# Mutating a minibinder against a MerR family regulator

Our target was a MerR family transcriptional regulator from Rhodobacterales.

Target sequence: MMIGEFARAAGLSIYTVRFYEKIGLIPAPPRDAGGRRVYSDDSLGWIRFLKQLNATGMKQADRVRYAALRLQGEATYTERRKMLEAHYDKIRADLTALQKTSDLMQSKISLYQRLEAELAASEKDNNND

Starting binder sequence: DELRSRRFRRRLRELLRDFMADPDDDDEEITFTDFLDFALENFTEEYSPDEILAAAREVYAAA

Co-folded model of the target and the binder:
Amino acid sequence: MMIGEFARAAGLSIYTVRFYEKIGLIPAPPRDAGGRRVYSDDSLGWIRFLKQLNATGMKQADRVRYAALRLQGEATYTERRKMLEAHYDKIRADLTALQKTSDLMQSKISLYQRLEAELAASEKDNNND
Amino acid sequence: DELRSRRFRRRLRELLRDFMADPDDDDEEITFTDFLDFALENFTEEYSPDEILAAAREVYAAA
Repeated sequence: MMIGEFARAAGLSIYTVRFYEKIGLIPAPPRDAGGRRVYSDDSLGWIRFLKQLNATGMKQADRVRYAALRLQGEATYTERRKMLEAHYDKIRADLTALQKTSDLMQSKISLYQRLEAELAASEKDNNND
Repeated sequence: DELRSRRFRRRLRELLRDFMADPDDDDEEITFTDFLDFALENFTEEYSPDEILAAAREVYAAA
């Protein structure tokens, strides 16, 4: 697929796709006879994975390092696994923190619902007077 | 701080030149909005939105 279709399917601008190539997040794609970049479905799967790493807070330098290791193939399985384990631990810690905040918000919402009901009851008494 | 700013502008100039020169984009000129959106998407780890806007504006105007 051409860069326009690929970028659209990846949810990125074409300029971000070209930047990713330049910094080594994706390999240089093959080119057709007209010199245009040609992207595969495998490339789409890879860039979607990189977007998940980005969305969950892996720094650009670490994403570039991970991509470079992937290009080396099976020899780097252990190193890549260790990088993902470290990131997974971070995601788990963030999830725990978000759960605590969610519980707090639920408690605050319940408090305001009670205070609103108390205020409505007080206003009703004043109006009946 | 000034050295950081000069390095960032240099990176953006090189990228803008590459975007304008690539045959995939021959039929459409990159707009300032496209360039700014690109920069905001990719450089917020190192630079604030205000820094990105100022640099992108300067670089695009000179192109």

Every structure and outcome here reflects a computational model's view of the interface, and none was measured in a lab.

## Step 1

We began with binder Asp34 to Asn and Asn42 to His, a pair predicted to leave the binder less able to bind. Asn34 drew away from target Tyr15. His42 kept the hydrogen bond to target Thr16 and added packing on target Tyr20, but binder Glu41 lost its own bond to that threonine. The starting design remained the parent, our best so far.

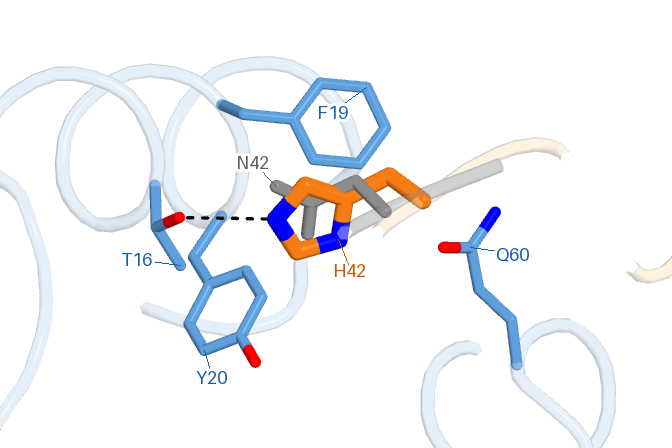
Asn42 to His beside target Thr16, Phe19 and Tyr20, with the old side chain gray, the new one orange and target residues blue. Each close-up shows one of several predicted models, with close polar atoms joined by dashes; the discussion ignores those that don't recur across predictions.

## Step 2

If binder Leu15 to Met and Glu45 to Phe were made, binding would probably be severely compromised. In the parent, Leu15 rested on target Phe19 and Lys22, while Glu45 bonded to the backbone of target Gln60 and paired with target Arg63. Phenylalanine could do neither, though the variant had no reliable placement to inspect.

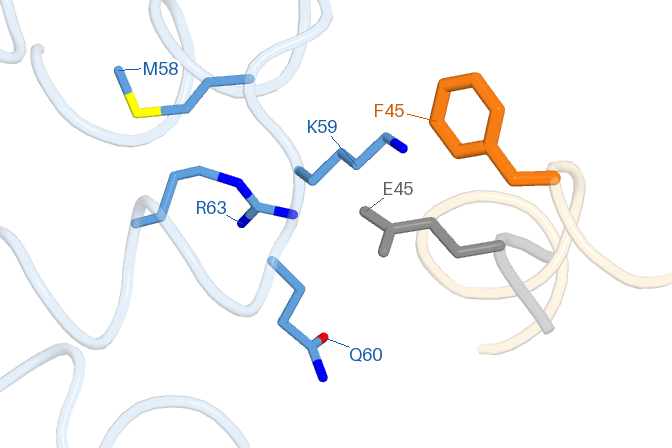
Glu45 to Phe near target Lys59, Gln60 and Arg63.

## Step 3

After binder Asp22 to Asn and Ile30 to Thr, the predicted affinity was lower. Neutralizing Asp22 removed this loop residue's salt bridges to target Arg18 and Arg37. Thr30 gained a hydrogen bond to target Tyr15, and other contacts appeared, but they apparently did not make up for the lost charge.

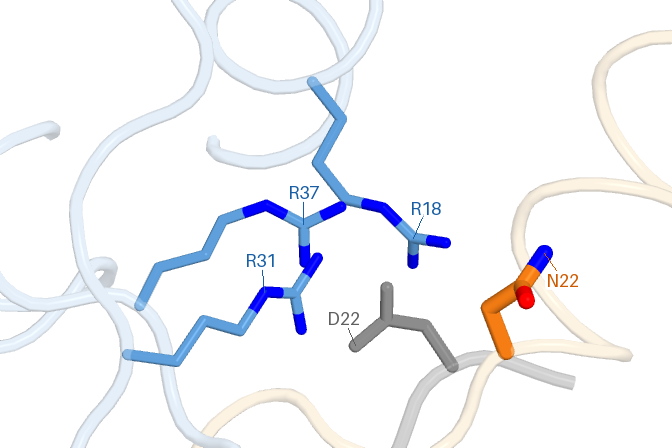
Asp22 to Asn among target Arg18, Arg31 and Arg37.

## Step 4

Once Phe19 to Ile and Glu45 to Gly were introduced, the binder was expected to be far weaker. The binder's Phe19 had lain against target Tyr15 and Arg18, and glycine left nothing to reach target Arg63. The complex could not be modelled with confidence, and either loss might have mattered.

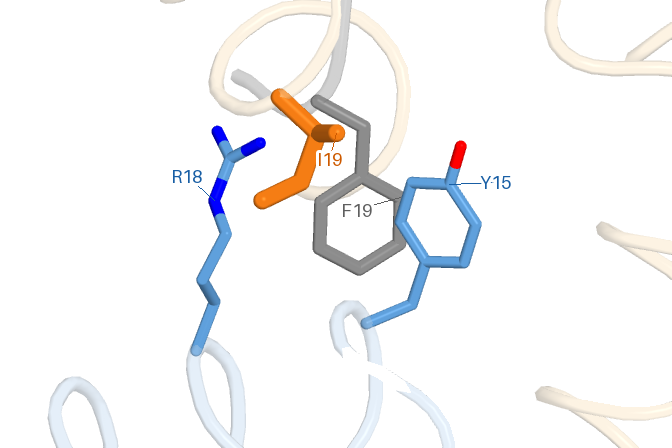
Phe19 to Ile, laid onto the parent's pose, by target Tyr15 and Arg18.

## Step 5

A binder carrying Arg11 to Glu, Phe19 to Leu and Thr33 to Glu was predicted to be less able to bind. Neither new glutamate held a lasting contact, and Leu19 kept the ring's partners, target Tyr15 and Arg18. The contacts did not explain the decline.

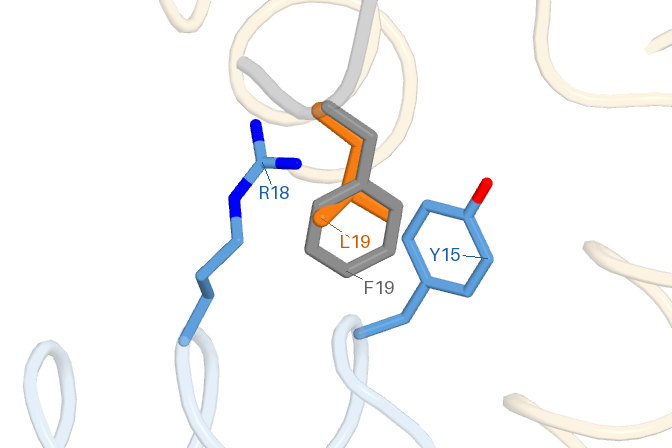
Phe19 to Leu with target Tyr15 and Arg18.

## Step 6

With binder Asp18 to Glu and Phe19 to Leu, binding would probably be compromised. Glu18 preserved the salt bridge to target Lys22, and Leu19 again kept its partners. Leucine was common to this step and the last, so perhaps a flat ring suited target Tyr15 and Arg18 better.

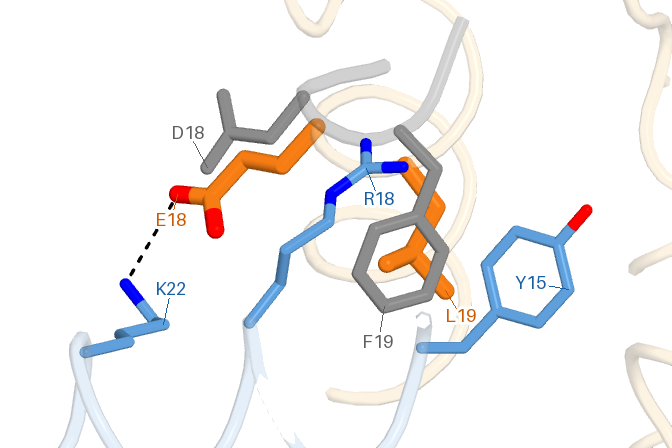
Phe19 to Leu and Asp18 to Glu facing target Tyr15, Arg18 and Lys22.

## Step 7

After binder Arg11 to Thr and Glu41 to Pro, the computed affinity was higher. Curiously, neither new residue steadily touched the target, and Glu41's hydrogen bond to target Thr16 was gone. Farther off, binder Asp22 traded its salt bridge with target Arg18 for one with target Arg31. Proline may have adjusted the end of the second helix, but neither mutation was tested alone. Both went into the new parent.

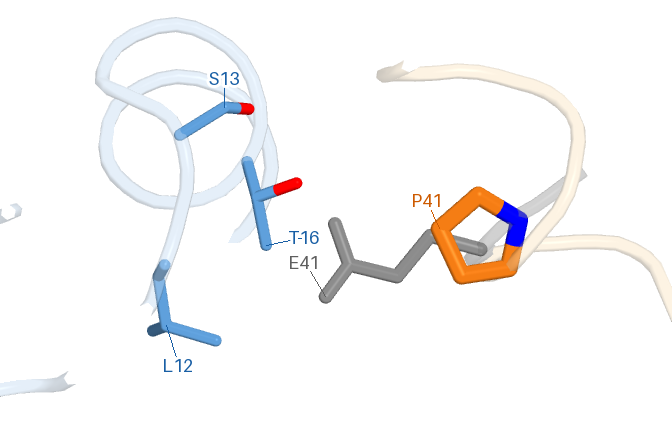
Glu41 to Pro near target Leu12, Ser13 and Thr16.

## Step 8

With Asp24 to Glu, Asp34 to Gly and Glu45 to Asp in place, the binder was modelled as weaker. Glu24 kept the salt bridge to target Arg37 but lost the bond to its backbone. Gly34 let go of target Tyr15, and Asp45 fell short of target Arg63. Glycine may also have loosened the second helix.

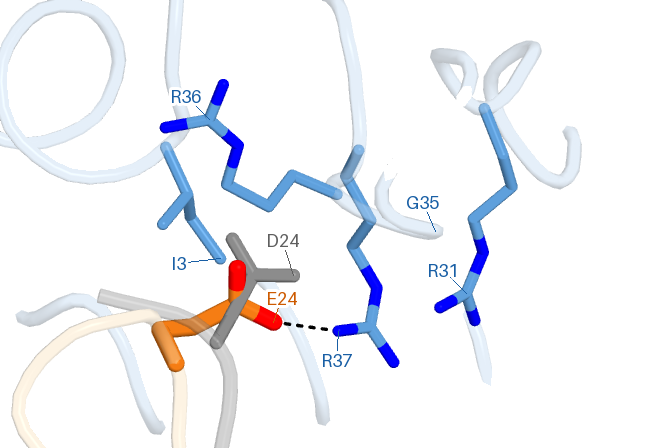
Asp24 to Glu beside target Ile3, Arg36 and Arg37.

## Step 9

Asp24 to Glu, Asp25 to Gly and Asp26 to Ala were together predicted to leave the binder better able to bind. This time Glu24 held target Arg37 by both salt bridge and backbone hydrogen bond, and added packing on target Arg36. Gly25 and Ala26 only grazed the surface around target Ile14. Shedding unengaged aspartates may have helped the loop seat the longer acid. All three mutations were carried forward.

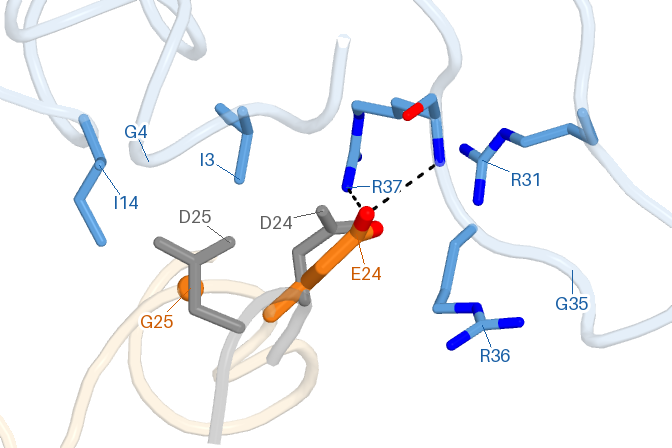
Asp24 to Glu and Asp25 to Gly near target Ile3, Ile14, Arg36 and Arg37.

## Step 10

If binder Asp22 to Pro and Asn42 to Glu were made, binding would probably suffer greatly. Proline removed the charge facing target Arg18 and Arg37, while glutamate put a charge where Asn42 had met target Thr16 and Phe19. No dependable pose emerged, so both explanations remained guesses.

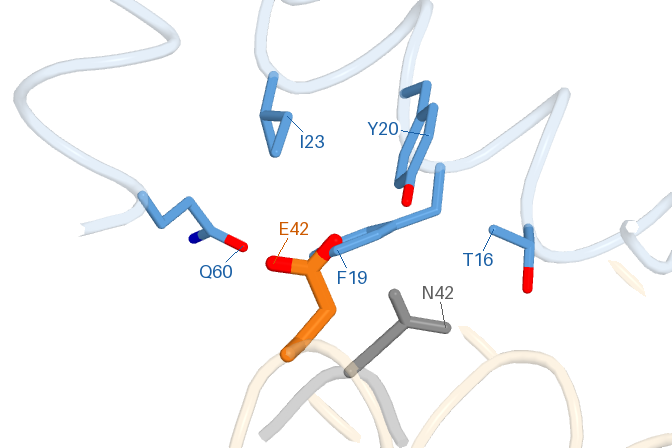
Asn42 to Glu, laid onto the parent's pose, by target Thr16, Phe19 and Tyr20.

## Step 11

After binder Asp37 to Asn, Glu45 to Asp and Glu46 to Asp, the predicted affinity was about the same. Binder positions 37 and 46 stayed off the interface. Asp45 lost the bridge to target Arg63 but still met target Lys59 and the backbone of target Gln60, which seemed to suffice. The parent was retained.

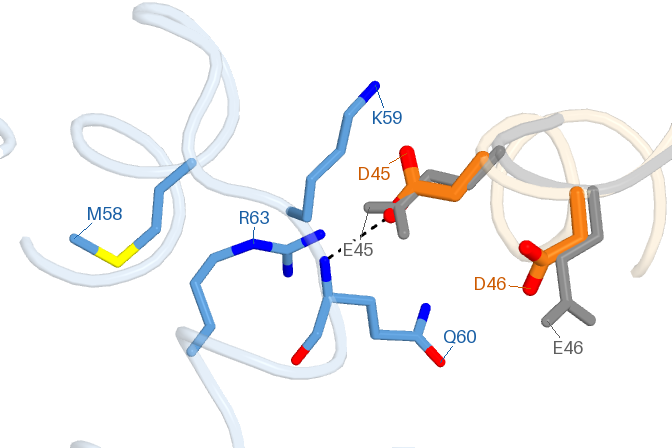
Glu45 to Asp and Glu46 to Asp with target Lys59, Gln60 and Arg63.

## Step 12

Once Asn42 to Leu and Glu45 to Ile were introduced, the binder became much weaker in the prediction. Leu42 still lay against target Thr16 and Phe19, but without the hydrogen bond, and Ile45 merely brushed target Lys59. Hydrophobic bulk seemed a poor substitute for polar contacts here.

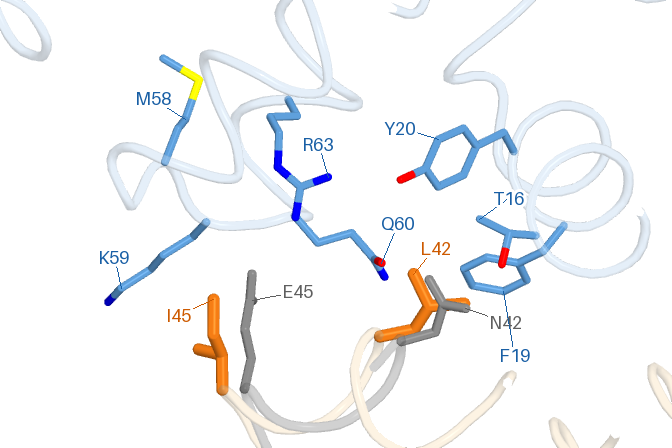
Asn42 to Leu and Glu45 to Ile near target Thr16, Phe19, Lys59 and Gln60.

## Step 13

Ala26 to Ile with Glu45 to Tyr was expected to leave the binder far less able to bind. Ile26 gained packing on target Ile14, but Tyr45 lost all the glutamate's partners and only skimmed target Asn54. That loss probably outweighed the gain.

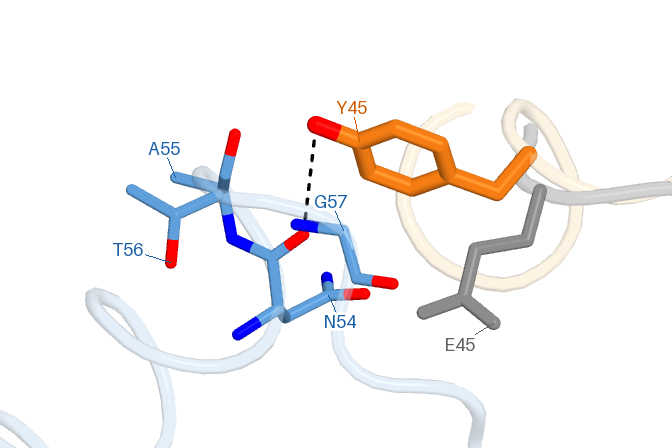
Glu45 to Tyr near target Asn54 through Gly57, with the parent laid onto the new pose.

## Step 14

With binder Arg10 to Glu, Glu45 to Asp and Asp50 to Ala, binding would probably be essentially untouched. Binder positions 10 and 50 had no stable contacts before or after. Asp45 again kept its bond to the backbone of target Gln60 without reaching target Arg63, suggesting that salt bridge was dispensable. The parent stayed.

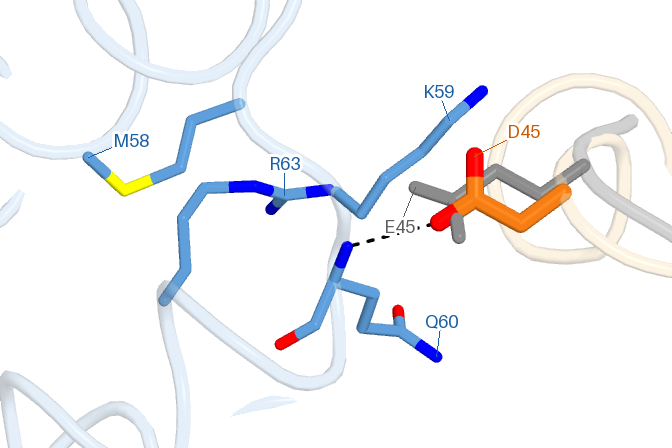
Glu45 to Asp beside target Lys59, Gln60 and Arg63.

## Step 15

After binder Phe19 to Trp and Ala26 to Gly, the modelled affinity was lower. Trp19 still covered target Tyr15 and Arg18, but binder Asp22 lost its bridge to target Arg37, and binder Glu24 left target Ile3 while gaining a bridge to target Arg31. The larger ring or the more flexible glycine may have shifted the loop.

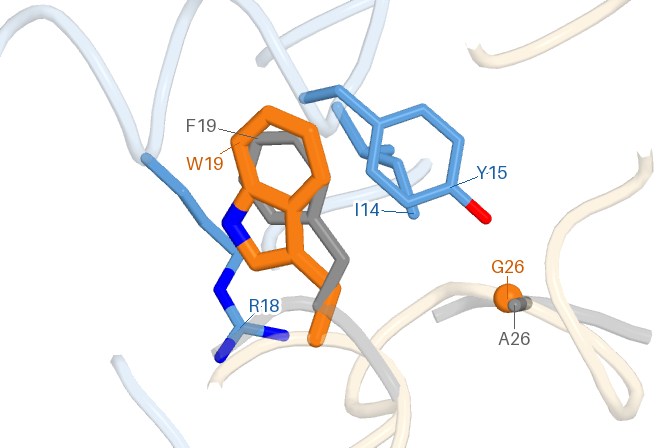
Phe19 to Trp and Ala26 to Gly with target Ile14, Tyr15 and Arg18.

## Step 16

With Phe19 to Leu and Glu45 to Phe in place, the binder was predicted to be far weaker. It could not be placed reliably on the target. As in step 2, a phenylalanine had replaced the acid facing target Gln60, making that mutation the likelier cause.

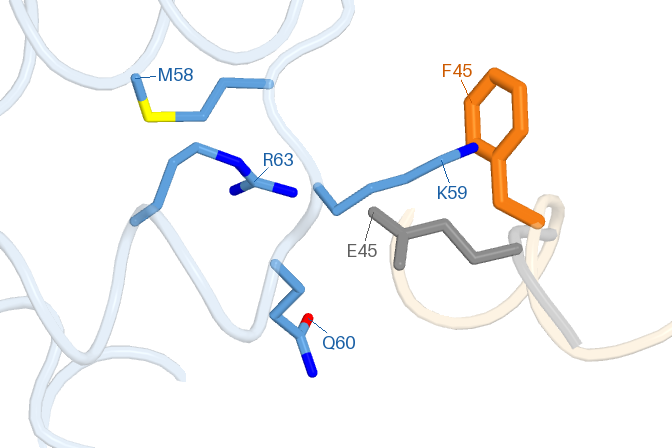
Glu45 to Phe, laid onto the parent's pose, by target Lys59, Gln60 and Arg63.

## Step 17

Leu15 to Ala with Ile30 to Val was computed to leave the binder less able to bind. Val30 still leaned on target Tyr15, but Ala15 no longer reached target Phe19 and Lys22, and binder Phe38 slipped off target Thr16. Losing the leucine's hydrophobic cover was the more plausible cost.

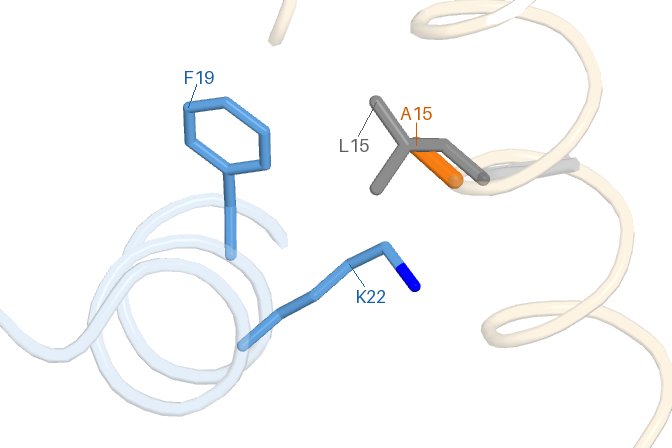
Leu15 to Ala opposite target Phe19 and Lys22.

## Step 18

If binder Phe19 to Leu and Glu24 to Val were made, binding would probably be badly compromised. Leu19 kept its partners. Val24 packed against target Ile3 and Ile14 but gave up both the salt bridge and the hydrogen bond to target Arg37. The drop exceeded those seen with Leu19 in steps 5 and 6, pointing toward the missing acid.

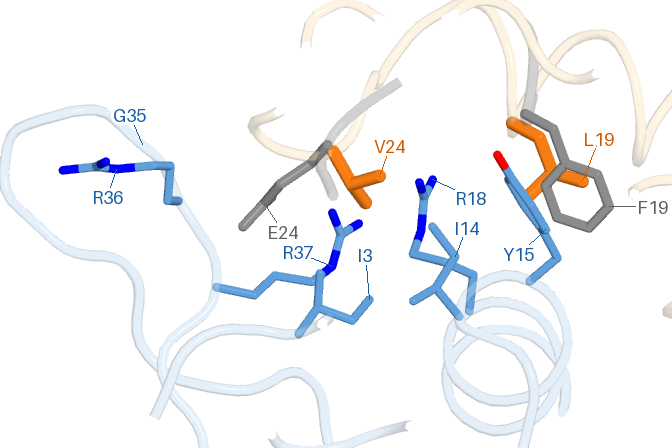
Glu24 to Val and Phe19 to Leu among target Ile3, Ile14, Tyr15, Arg18 and Arg37.

## Step 19

After binder Ala26 to Arg and Glu45 to Leu, the expected affinity was much lower. Leu45 made only glancing contact with target Asn54 and Met58. Arg26 settled against target Ile14, while binder Glu24 lost some packing and its bond to the backbone of target Arg37. Both acidic anchors appeared disturbed.

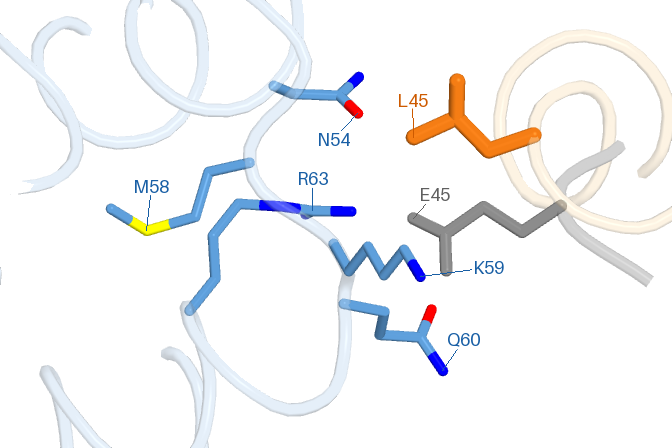
Glu45 to Leu near target Asn54, Met58, Gln60 and Arg63.

## What the predictions favored

The best design was the parent from step 9, predicted to bind far better than the start. It carried Arg11 to Thr, Asp24 to Glu, Asp25 to Gly, Asp26 to Ala and Glu41 to Pro.

Final binder sequence: DELRSRRFRRTLRELLRDFMADPEGADEEITFTDFLDFALPNFTEEYSPDEILAAAREVYAAA

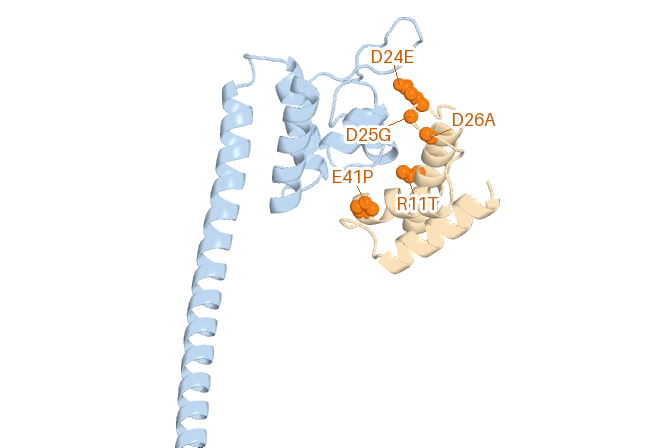
The final complex, with the target pale blue, the binder pale orange and side chains differing from the start as orange spheres.

So what did this target want? The predictions favored a hydrophobic center flanked by acids. In the center, binder Phe19, Ile30, Asp34 and Phe38 surrounded target Tyr15, while binder Leu15, Phe38 and Phe43 covered target Phe19. Binder Asn42 supplied a neutral hydrogen bond to target Thr16.

On one flank, binder Asp18, Asp22 and Glu24 answered the positive charges of target Lys22, Arg18 and Arg37, with Glu24 faring best beside small, uncharged neighbors. On the other, binder position 45 called for an acid able to bond to the backbone of target Gln60, and either glutamate or aspartate could serve.

The clearest thing to avoid was trading the acid at binder position 24 or 45 for a hydrophobic side chain. The predictions also disfavored variants that neutralized binder Asp22, shortened Leu15, or replaced Phe19, Asp34 or Asn42. Since mutations always came in groups, these preferences remained inferences, but extra packing repeatedly failed to rescue a design that had lost an acidic anchor.